# Substitutions in a nanobody against a CRM domain protein

The starting design is a nanobody (VHH) modelled against one face of a CRM domain-containing protein from Sulfodiicoccus acidiphilus, where it lies across several strands and their neighboring loops and helices.

Target sequence: MSVGKRGLTEGSLNEISKRLKREGILKVRMRVAVEDRERFAVDASRRLGAKLLEVRGNTFIVVRDEASTGRGKGSS

Starting design: QVQLQESGGGLVQAGGSLRLSCAASGRTSSIDVVAWFRQTPGKEREFVAAISLSRNRALYADSVKGRLTISRGNAKNTVSLQMNVLKPDDTAVYYCAAFVFTRGEESDYWGQGTQVTVSS

Here is the predicted structure of the unmutated complex.
């Protein structure tokens, strides 16, 4: 799964969150250059309510955080 | 194609230990992440632990942190989950999953599961 030149939009976050809930683990590709890939991945993981497994090149792997699952349903 | 076989489940008293193993066969060189999930009847599968095979880095669910350890096994193409200080809440079917990330497509493979039962 990839993030385009606009970065993490609300639409991208929603799509990633849905896939992450379904699949449990996702690899996200940063298609645009970012100054600090680690910081971007950490921020993205926080906004997703996910745990960050690793950052590797232009990709990072996130895992569904069980603590956040109920909050996603309750915030609609 | 990747095939996974779990082993090591069983019945154990609270406070006890078990070691689960996940043996992979087939196109195992393509596996990026191996993870354990668990499920109780009527509930969604929940994440337990994952290991990145390229980086040998592990990640744990908060509910199991400090009690469970995921590692590469001694046997080729195996991953182990050492489970210590087990609690009744750890009772579930444990599934091993392998994740392969390819261009434009993501594939995941699952074992049949192994039952872990922790009695009080």
């Amino acid at each position: 799964m990839s993030v385009g030149k606009r970065g993490l939009t609300e639409g991208s976050l929603n799509e990633i969150s849905k896939r992450l809930k379904r699949e449990g683990i996702l690899k996200v590709r940063m298609r645009v250059a970012v100054e600090d890939r680690e910081r971007f991945a950490v921020d993205a993981s926080r906004r997703l309510g996910a745990k960050l497994l690793e950052v590797r090149g232009n990709t990072f792997i996130v895992v569904r955080d069980e603590a956040s699952t109920g909050r996603g349903k309750g915030s609609s | 194609q990747v095939q996974l076989q779990e082993s090591g489940g069983g019945l154990v008293q609270a406070g006890g230990s078990l070691r689960l193993s996940c043996a992979a066969s087939g196109r195992t060189s393509s596996i990026d992440v191996v993870a354990w999930f668990r499920q109780t009847p009527g509930k969604e599968r929940e994440f337990v632990a994952a290991i990145s095979l390229s980086r040998n880095r592990a990640l744990y669910a908060d509910s199991v942190k400090g009690r469970l350890t995921i590692s590469r096994g001694n046997a080729k193409n195996t991953v182990s989950l050492q489970m210590n200080v087990l609690k009744p809440d750890d009772t579930a079917v444990y599934y091993c999953a392998a994740f392969v990330f390819t261009r434009g497509e993501e594939s995941d493979y699952w074992g049949q599961g192994t039952q872990v039962t922790v009695s009080s």

Residues are numbered sequentially along each chain, not by an antibody scheme. All structures and outcomes here come from computation, not measurement.

The nanobody's Val33, Leu59 and Phe99 rest on a hydrophobic patch formed by the target's Ile25, Leu53 and Val63. Its framework Phe47 touches target Val63 and Glu66, while its Asp32 and Glu106 form salt bridges with target Arg56 and Arg19, respectively. Each design is compared with the current lead, initially this one. Substitutions are always in the binder.

## Design 1: methionine in place of Phe101, phenylalanine in place of Glu106

How does this CDR3 pair fare?

Result: Predicted affinity falls. Phe106 gives up glutamate's bridge to target Arg19 and settles on target Lys27 and Ile61, where Phe101 sat, while Met101 moves toward target Glu54 and Arg56. The pose shifts, and binder Phe47 loses target Glu66. Neither substitution can be blamed alone.

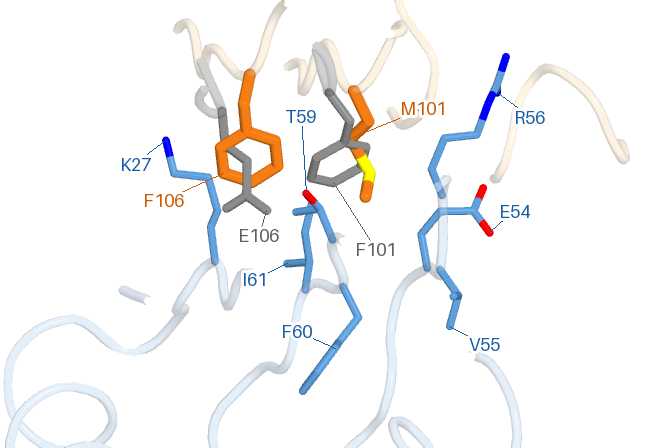
Met101 and Phe106 near target Lys27, Arg56 and Ile61, with the binders overlaid, old side chains gray, new ones orange and target residues blue. In every panel, a dashed line is a polar contact in that particular model; a bond that most other predictions lack is treated as absent in the text.

## Design 2: tyrosine in place of Arg55

What does an aromatic ring do at this CDR2 position?

Result: Computed binding is about unchanged, and the lead stays. Tyrosine lies against target Glu54, as arginine did, and also reaches target Arg56. A positive charge appears dispensable here.

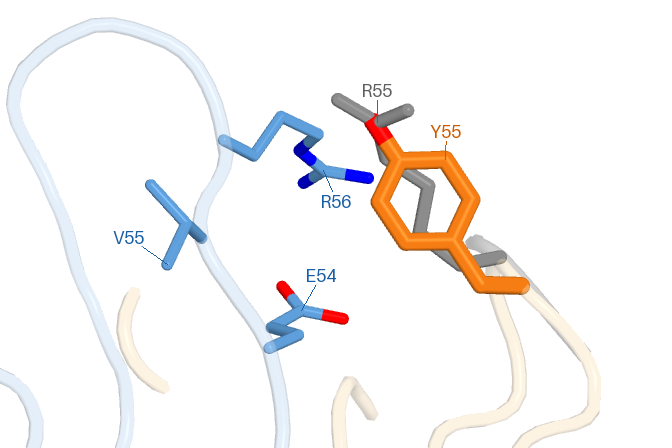
Tyrosine in place of Arg55, with target Glu54 and Arg56.

## Design 3: isoleucine in place of Glu106

What follows from a branched hydrocarbon here in CDR3?

Result: The substitution is computed to be unfavorable. Isoleucine touches target Leu26 but cannot keep glutamate's bridge to target Arg19 or hydrogen bond to the target's Met1 backbone. Framework contacts with target Gly24 and Glu66 also disappear, so the new packing probably offers too little compensation.

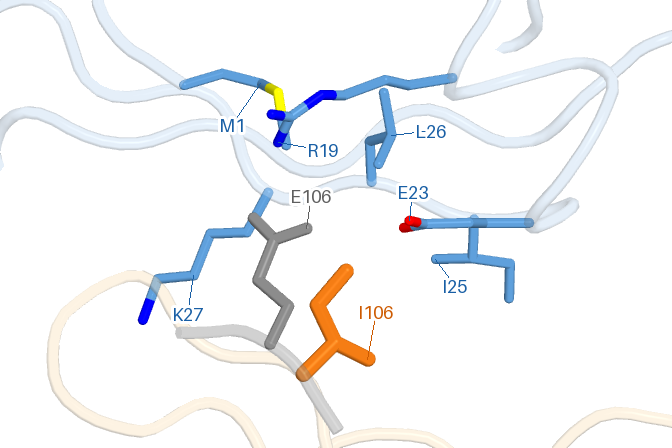
Isoleucine in place of Glu106, with target Met1, Arg19 and Leu26.

## Design 4: leucine in place of Phe99

How does a smaller hydrophobic residue compare in CDR3?

Result: Computed binding goes down. Leucine still meets target Ile25, but binder Phe47 no longer rests against target Glu66. The broader ring may help seat the whole nanobody.

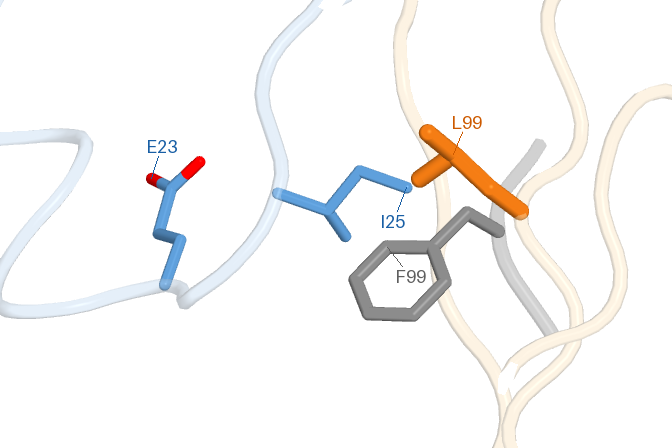
Leucine in place of Phe99, with target Glu23 and Ile25.

## Design 5: phenylalanine in place of Glu106, arginine in place of Asp108

What happens when CDR3 loses these acidic residues?

Result: Predicted affinity rises, making this the current lead. Glu106 sat close to the like-charged target Glu23, and Asp108 had no stable partner. Now Phe106 lies against that helix glutamate, while Arg108 bridges to it and hydrogen-bonds to its backbone. Turning repulsion into attraction plausibly outweighs losing the bridge to target Arg19, though the substitutions arrive together.

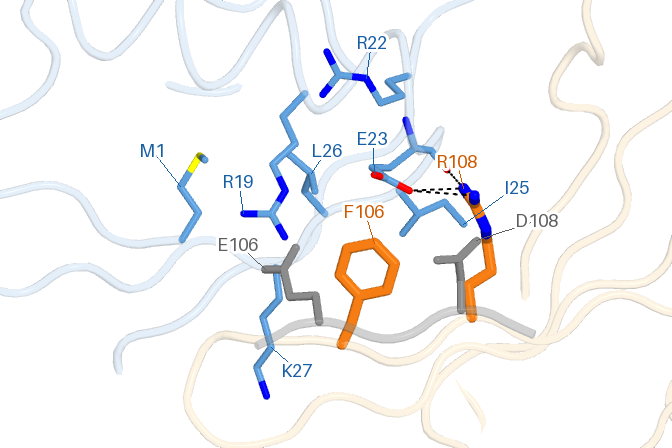
Phe106 and Arg108, with target Arg19, Arg22 and Glu23.

## Design 6: leucine in place of Ser52, methionine in place of Phe99

How do these CDR2 and CDR3 substitutions affect the lead?

Result: The pair is computed to be strongly unfavorable, with no reliable binding pose. Leucine cannot make serine's hydrogen bond to target Glu54, and methionine removes the ring from target Ile25. Either could be responsible.

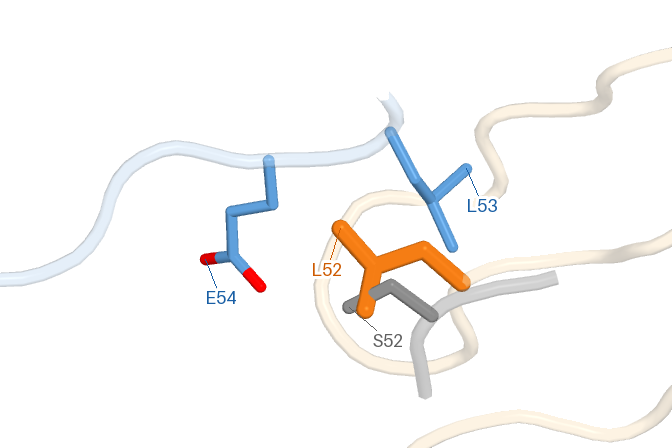
Leucine in place of Ser52, with target Leu53 and Glu54.

## Design 7: asparagine in place of Ala50, tyrosine in place of Ser54, leucine in place of Phe99

What comes of enlarging CDR2 residues while shrinking one in CDR3?

Result: Computed binding drops sharply. Alanine only grazed the hydrophobic patch, whereas polar Asn50 presses on target Leu53. Tyr54 trades a hydrogen bond to target Arg56 for packing, and Leu99 stays on target Ile25. The binder shifts and loses target Glu66; Leu99, unfavorable earlier, may contribute.

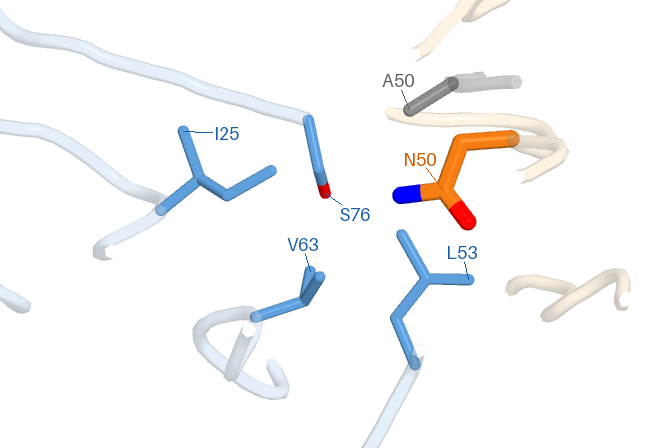
Asparagine in place of Ala50, with target Ile25, Leu53 and Val63.

## Design 8: methionine in place of Phe101

What does this CDR3 substitution do alone on the current lead?

Result: Computed binding goes up, and Met101 is carried forward. Phenylalanine touched target Leu26, Lys27 and Ile61; methionine keeps only Lys27. Its flexibility may let neighbors settle, since binder Asp32 now bridges to target Lys27 and Arg56, and binder Arg57 hydrogen-bonds to the target's Leu53 backbone. This sequence differs from design 1 only by Arg108, which points to that arginine's value.

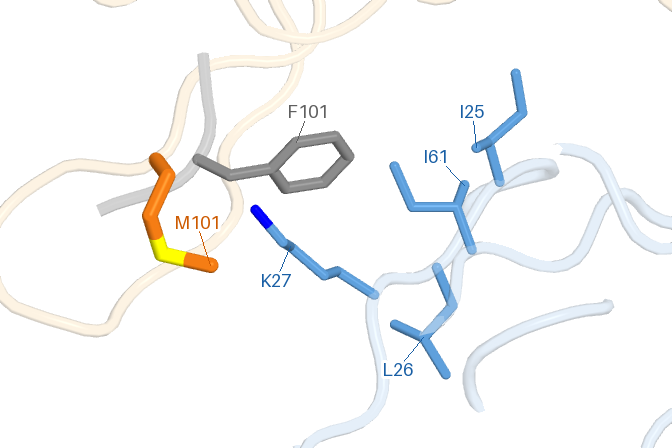
Methionine in place of Phe101, with target Leu26, Lys27 and Ile61.

## Design 9: methionine in place of Asp32, isoleucine in place of Val33, isoleucine in place of Phe99

How do these aliphatic residues fare in CDR1 and CDR3?

Result: Predicted affinity falls steeply. The isoleucines retain their predecessors' partners, target Leu53 and Ile61 for Ile33 and target Ile25 for Ile99. Neutral Met32, however, loses the bridges to target Lys27 and Arg56, one likely cost. The pose also moves, separating binder Phe47 from target Glu66.

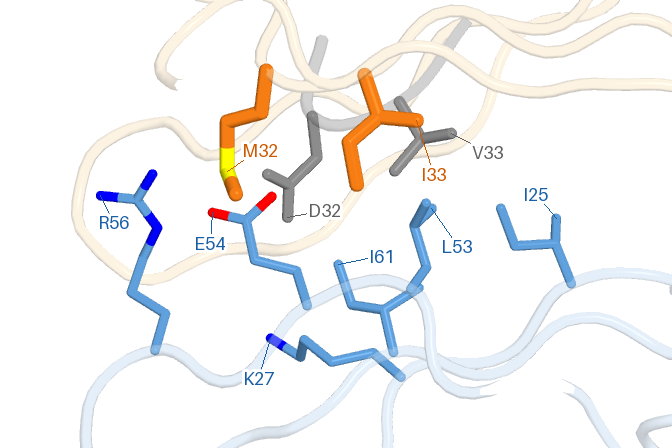
Met32 and Ile33, with target Lys27, Leu53, Arg56 and Ile61.

## Design 10: leucine in place of Phe99, tryptophan in place of Phe106

What happens when one CDR3 side chain shrinks and another grows?

Result: The combination is computed to be unfavorable. Leu99 leaves target Ile25 for Ile61. In the lead, Phe106 spans target Ile25, Leu26 and Lys27, but tryptophan keeps only Lys27. Uncovering Ile25 may be the cost, and the hold on target Glu66 goes too.

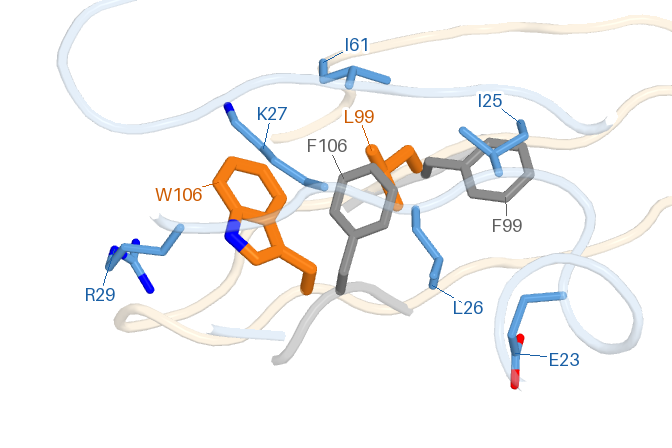
Leu99 and Trp106, with target Ile25, Lys27 and Ile61.

## Design 11: arginine in place of Ala50, asparagine in place of Ser54, tyrosine in place of Phe106

What is the effect of these polar groups in CDR2 and CDR3?

Result: Computed binding goes far down, and no dependable pose emerges. Arg50 may force bulk and charge against target Ile25 and Leu53. Changes to Ser54's hydrogen bonds with target Glu54 and Arg56, or to Phe106's packing, could also matter.

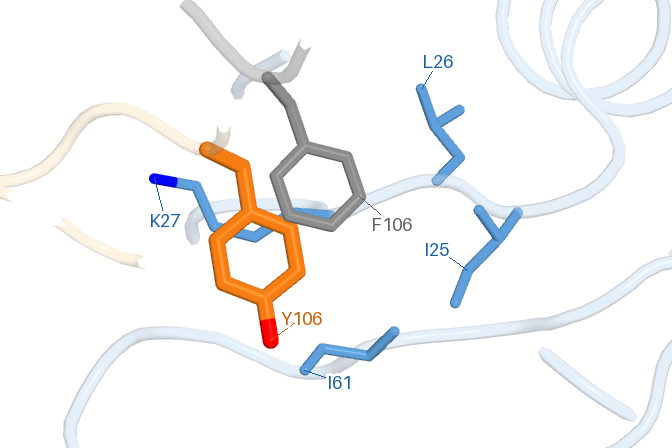
Tyrosine in place of Phe106, with target Ile25, Leu26 and Lys27.

## Design 12: phenylalanine in place of Arg57, serine in place of Arg108

How does the lead respond without these CDR2 and CDR3 arginines?

Result: Predicted affinity falls a long way, leaving the pose uncertain. Serine lacks the reach and charge with which Arg108 holds target Glu23 and the Arg22 backbone. Arg57's bond to the target's Leu53 backbone may be lost too, so the causes cannot be separated.

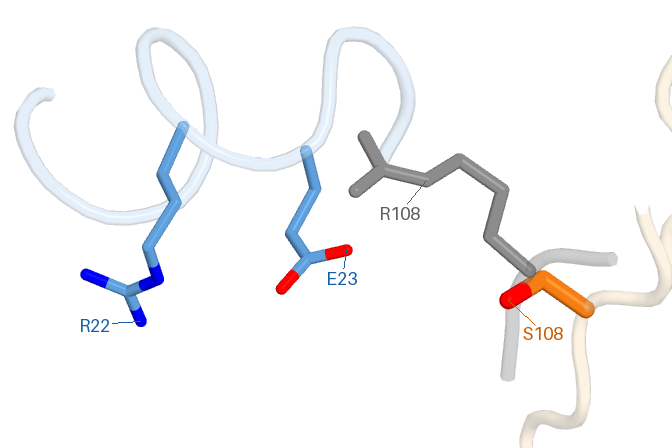
Serine in place of Arg108, with target Arg22 and Glu23.

## Design 13: phenylalanine in place of Leu59

What does a larger hydrophobic residue do here in CDR2?

Result: This single substitution is computed to be highly unfavorable, and the binder finds no convincing placement. Leucine nestles among target Lys51, Leu53 and Val63, a site that a rigid ring probably fits poorly.

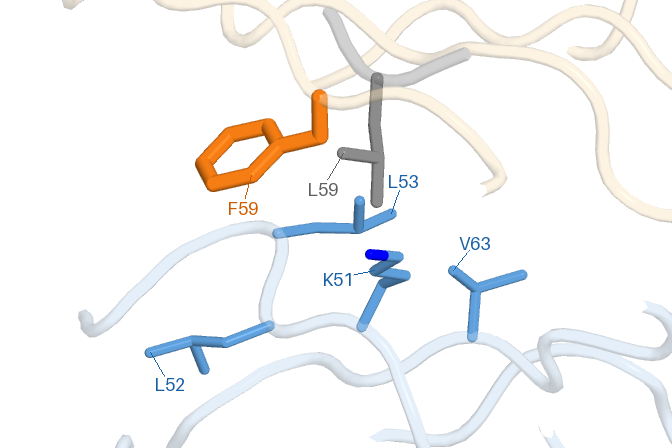
Phenylalanine in place of Leu59, with target Lys51, Leu53 and Val63.

## Design 14: arginine in place of Ser54

How does a long, positive side chain fare at this CDR2 position?

Result: Predicted affinity holds about level, so the lead stays. Serine's hydrogen bonds to target Glu54 and Arg56 give way to packing against Arg56, which may offset both their loss and the nearby like charge.

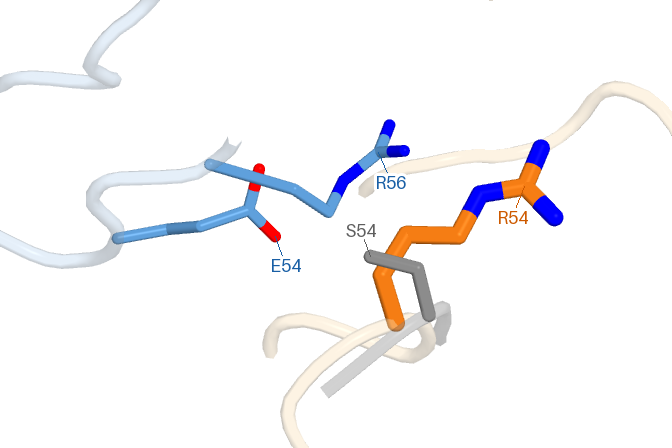
Arginine in place of Ser54, with target Glu54 and Arg56.

## Design 15: leucine in place of Asp32, phenylalanine in place of Val33

What follows from making CDR1 more hydrophobic?

Result: Computed binding goes down markedly. Phe33 adds target Ile25 to valine's contacts, but Leu32 merely touches target Arg56 and forms no salt bridges. The binder shifts, losing target Gly24 and Glu66. Lost charge, added bulk or both could explain this.

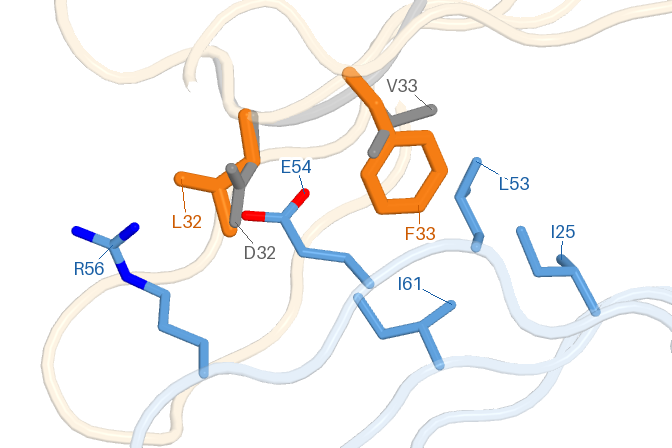
Leu32 and Phe33, with the binders overlaid, near target Ile25, Leu53 and Arg56.

## Design 16: threonine in place of Ile31, arginine in place of Ser54, lysine in place of Ser107

What does a substitution in each CDR do?

Result: The set is computed to be favorable and becomes the current lead. Arg54 again lies against target Arg56, while positions 31 and 107 have no lasting target contact before or after. Binder Tyr60 gains a backbone hydrogen bond to target Lys51, and binder Arg57 loses its bond to target Leu53. Arg54 alone made little difference, and the contacts do not clearly explain the gain.

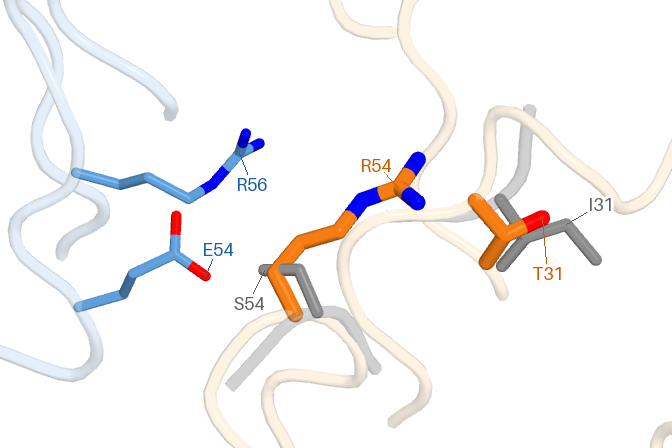
Thr31 and Arg54, with target Glu54 and Arg56.

## Design 17: lysine in place of Leu59, arginine in place of Phe99

How do positive charges fare at these CDR2 and CDR3 positions?

Result: Predicted affinity falls heavily, with no trustworthy pose. The original residues cover target Ile25, Leu53 and Val63. Burying charges there is probably costly, and Lys59 would also approach target Lys51.

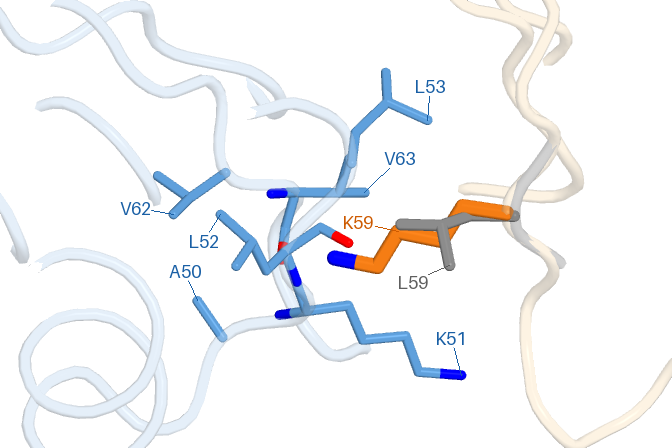
Lysine in place of Leu59, overlaid on the lead's pose, with target Lys51, Leu53 and Val63.

## What this target wants from a binder

Design 16 is the best overall, with a confidently modelled interface and predicted binding far above the start. It carries Thr31, Arg54, Met101, Phe106, Lys107 and Arg108.

Final design: QVQLQESGGGLVQAGGSLRLSCAASGRTSSTDVVAWFRQTPGKEREFVAAISLRRNRALYADSVKGRLTISRGNAKNTVSLQMNVLKPDDTAVYYCAAFVMTRGEFKRYWGQGTQVTVSS

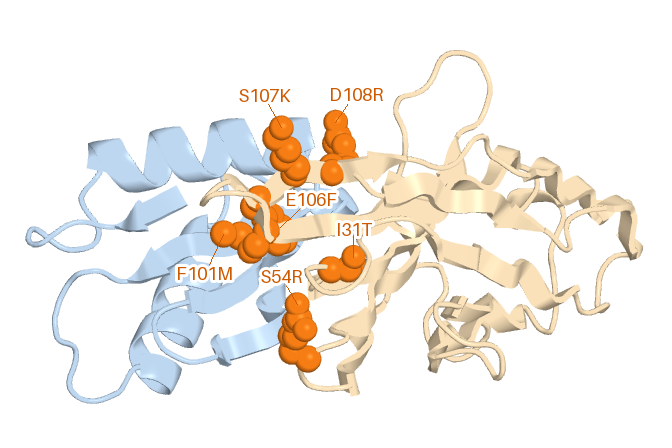
The whole final complex, with the target pale blue, the binder pale orange and side chains that differ from the start as orange spheres.

The predictions favor closely fitted hydrophobic residues over the target's strands: binder Leu59 on Leu53 and Val63, Val33 on Leu53 and Ile61, and Phe99 on Ile25. With Arg108 present, they also favor flexible Met101 beside Phe106, both touching target Lys27.

Around this patch they favor complementary charges, with binder Arg108 facing target Glu23 and binder Asp32 facing target Lys27 and Arg56. Binder positions 54 and 55 appear more tolerant.

They disfavor a ring at binder position 59 and the loss of the ring at 99. Designs that enlarge Ala50 or Ser52, neutralize Asp32 or put charge on the patch also fare poorly, though only combinations test these changes. Finally, they favor keeping framework Phe47 against target Glu66, a contact whose loss repeatedly accompanies weaker predicted binding.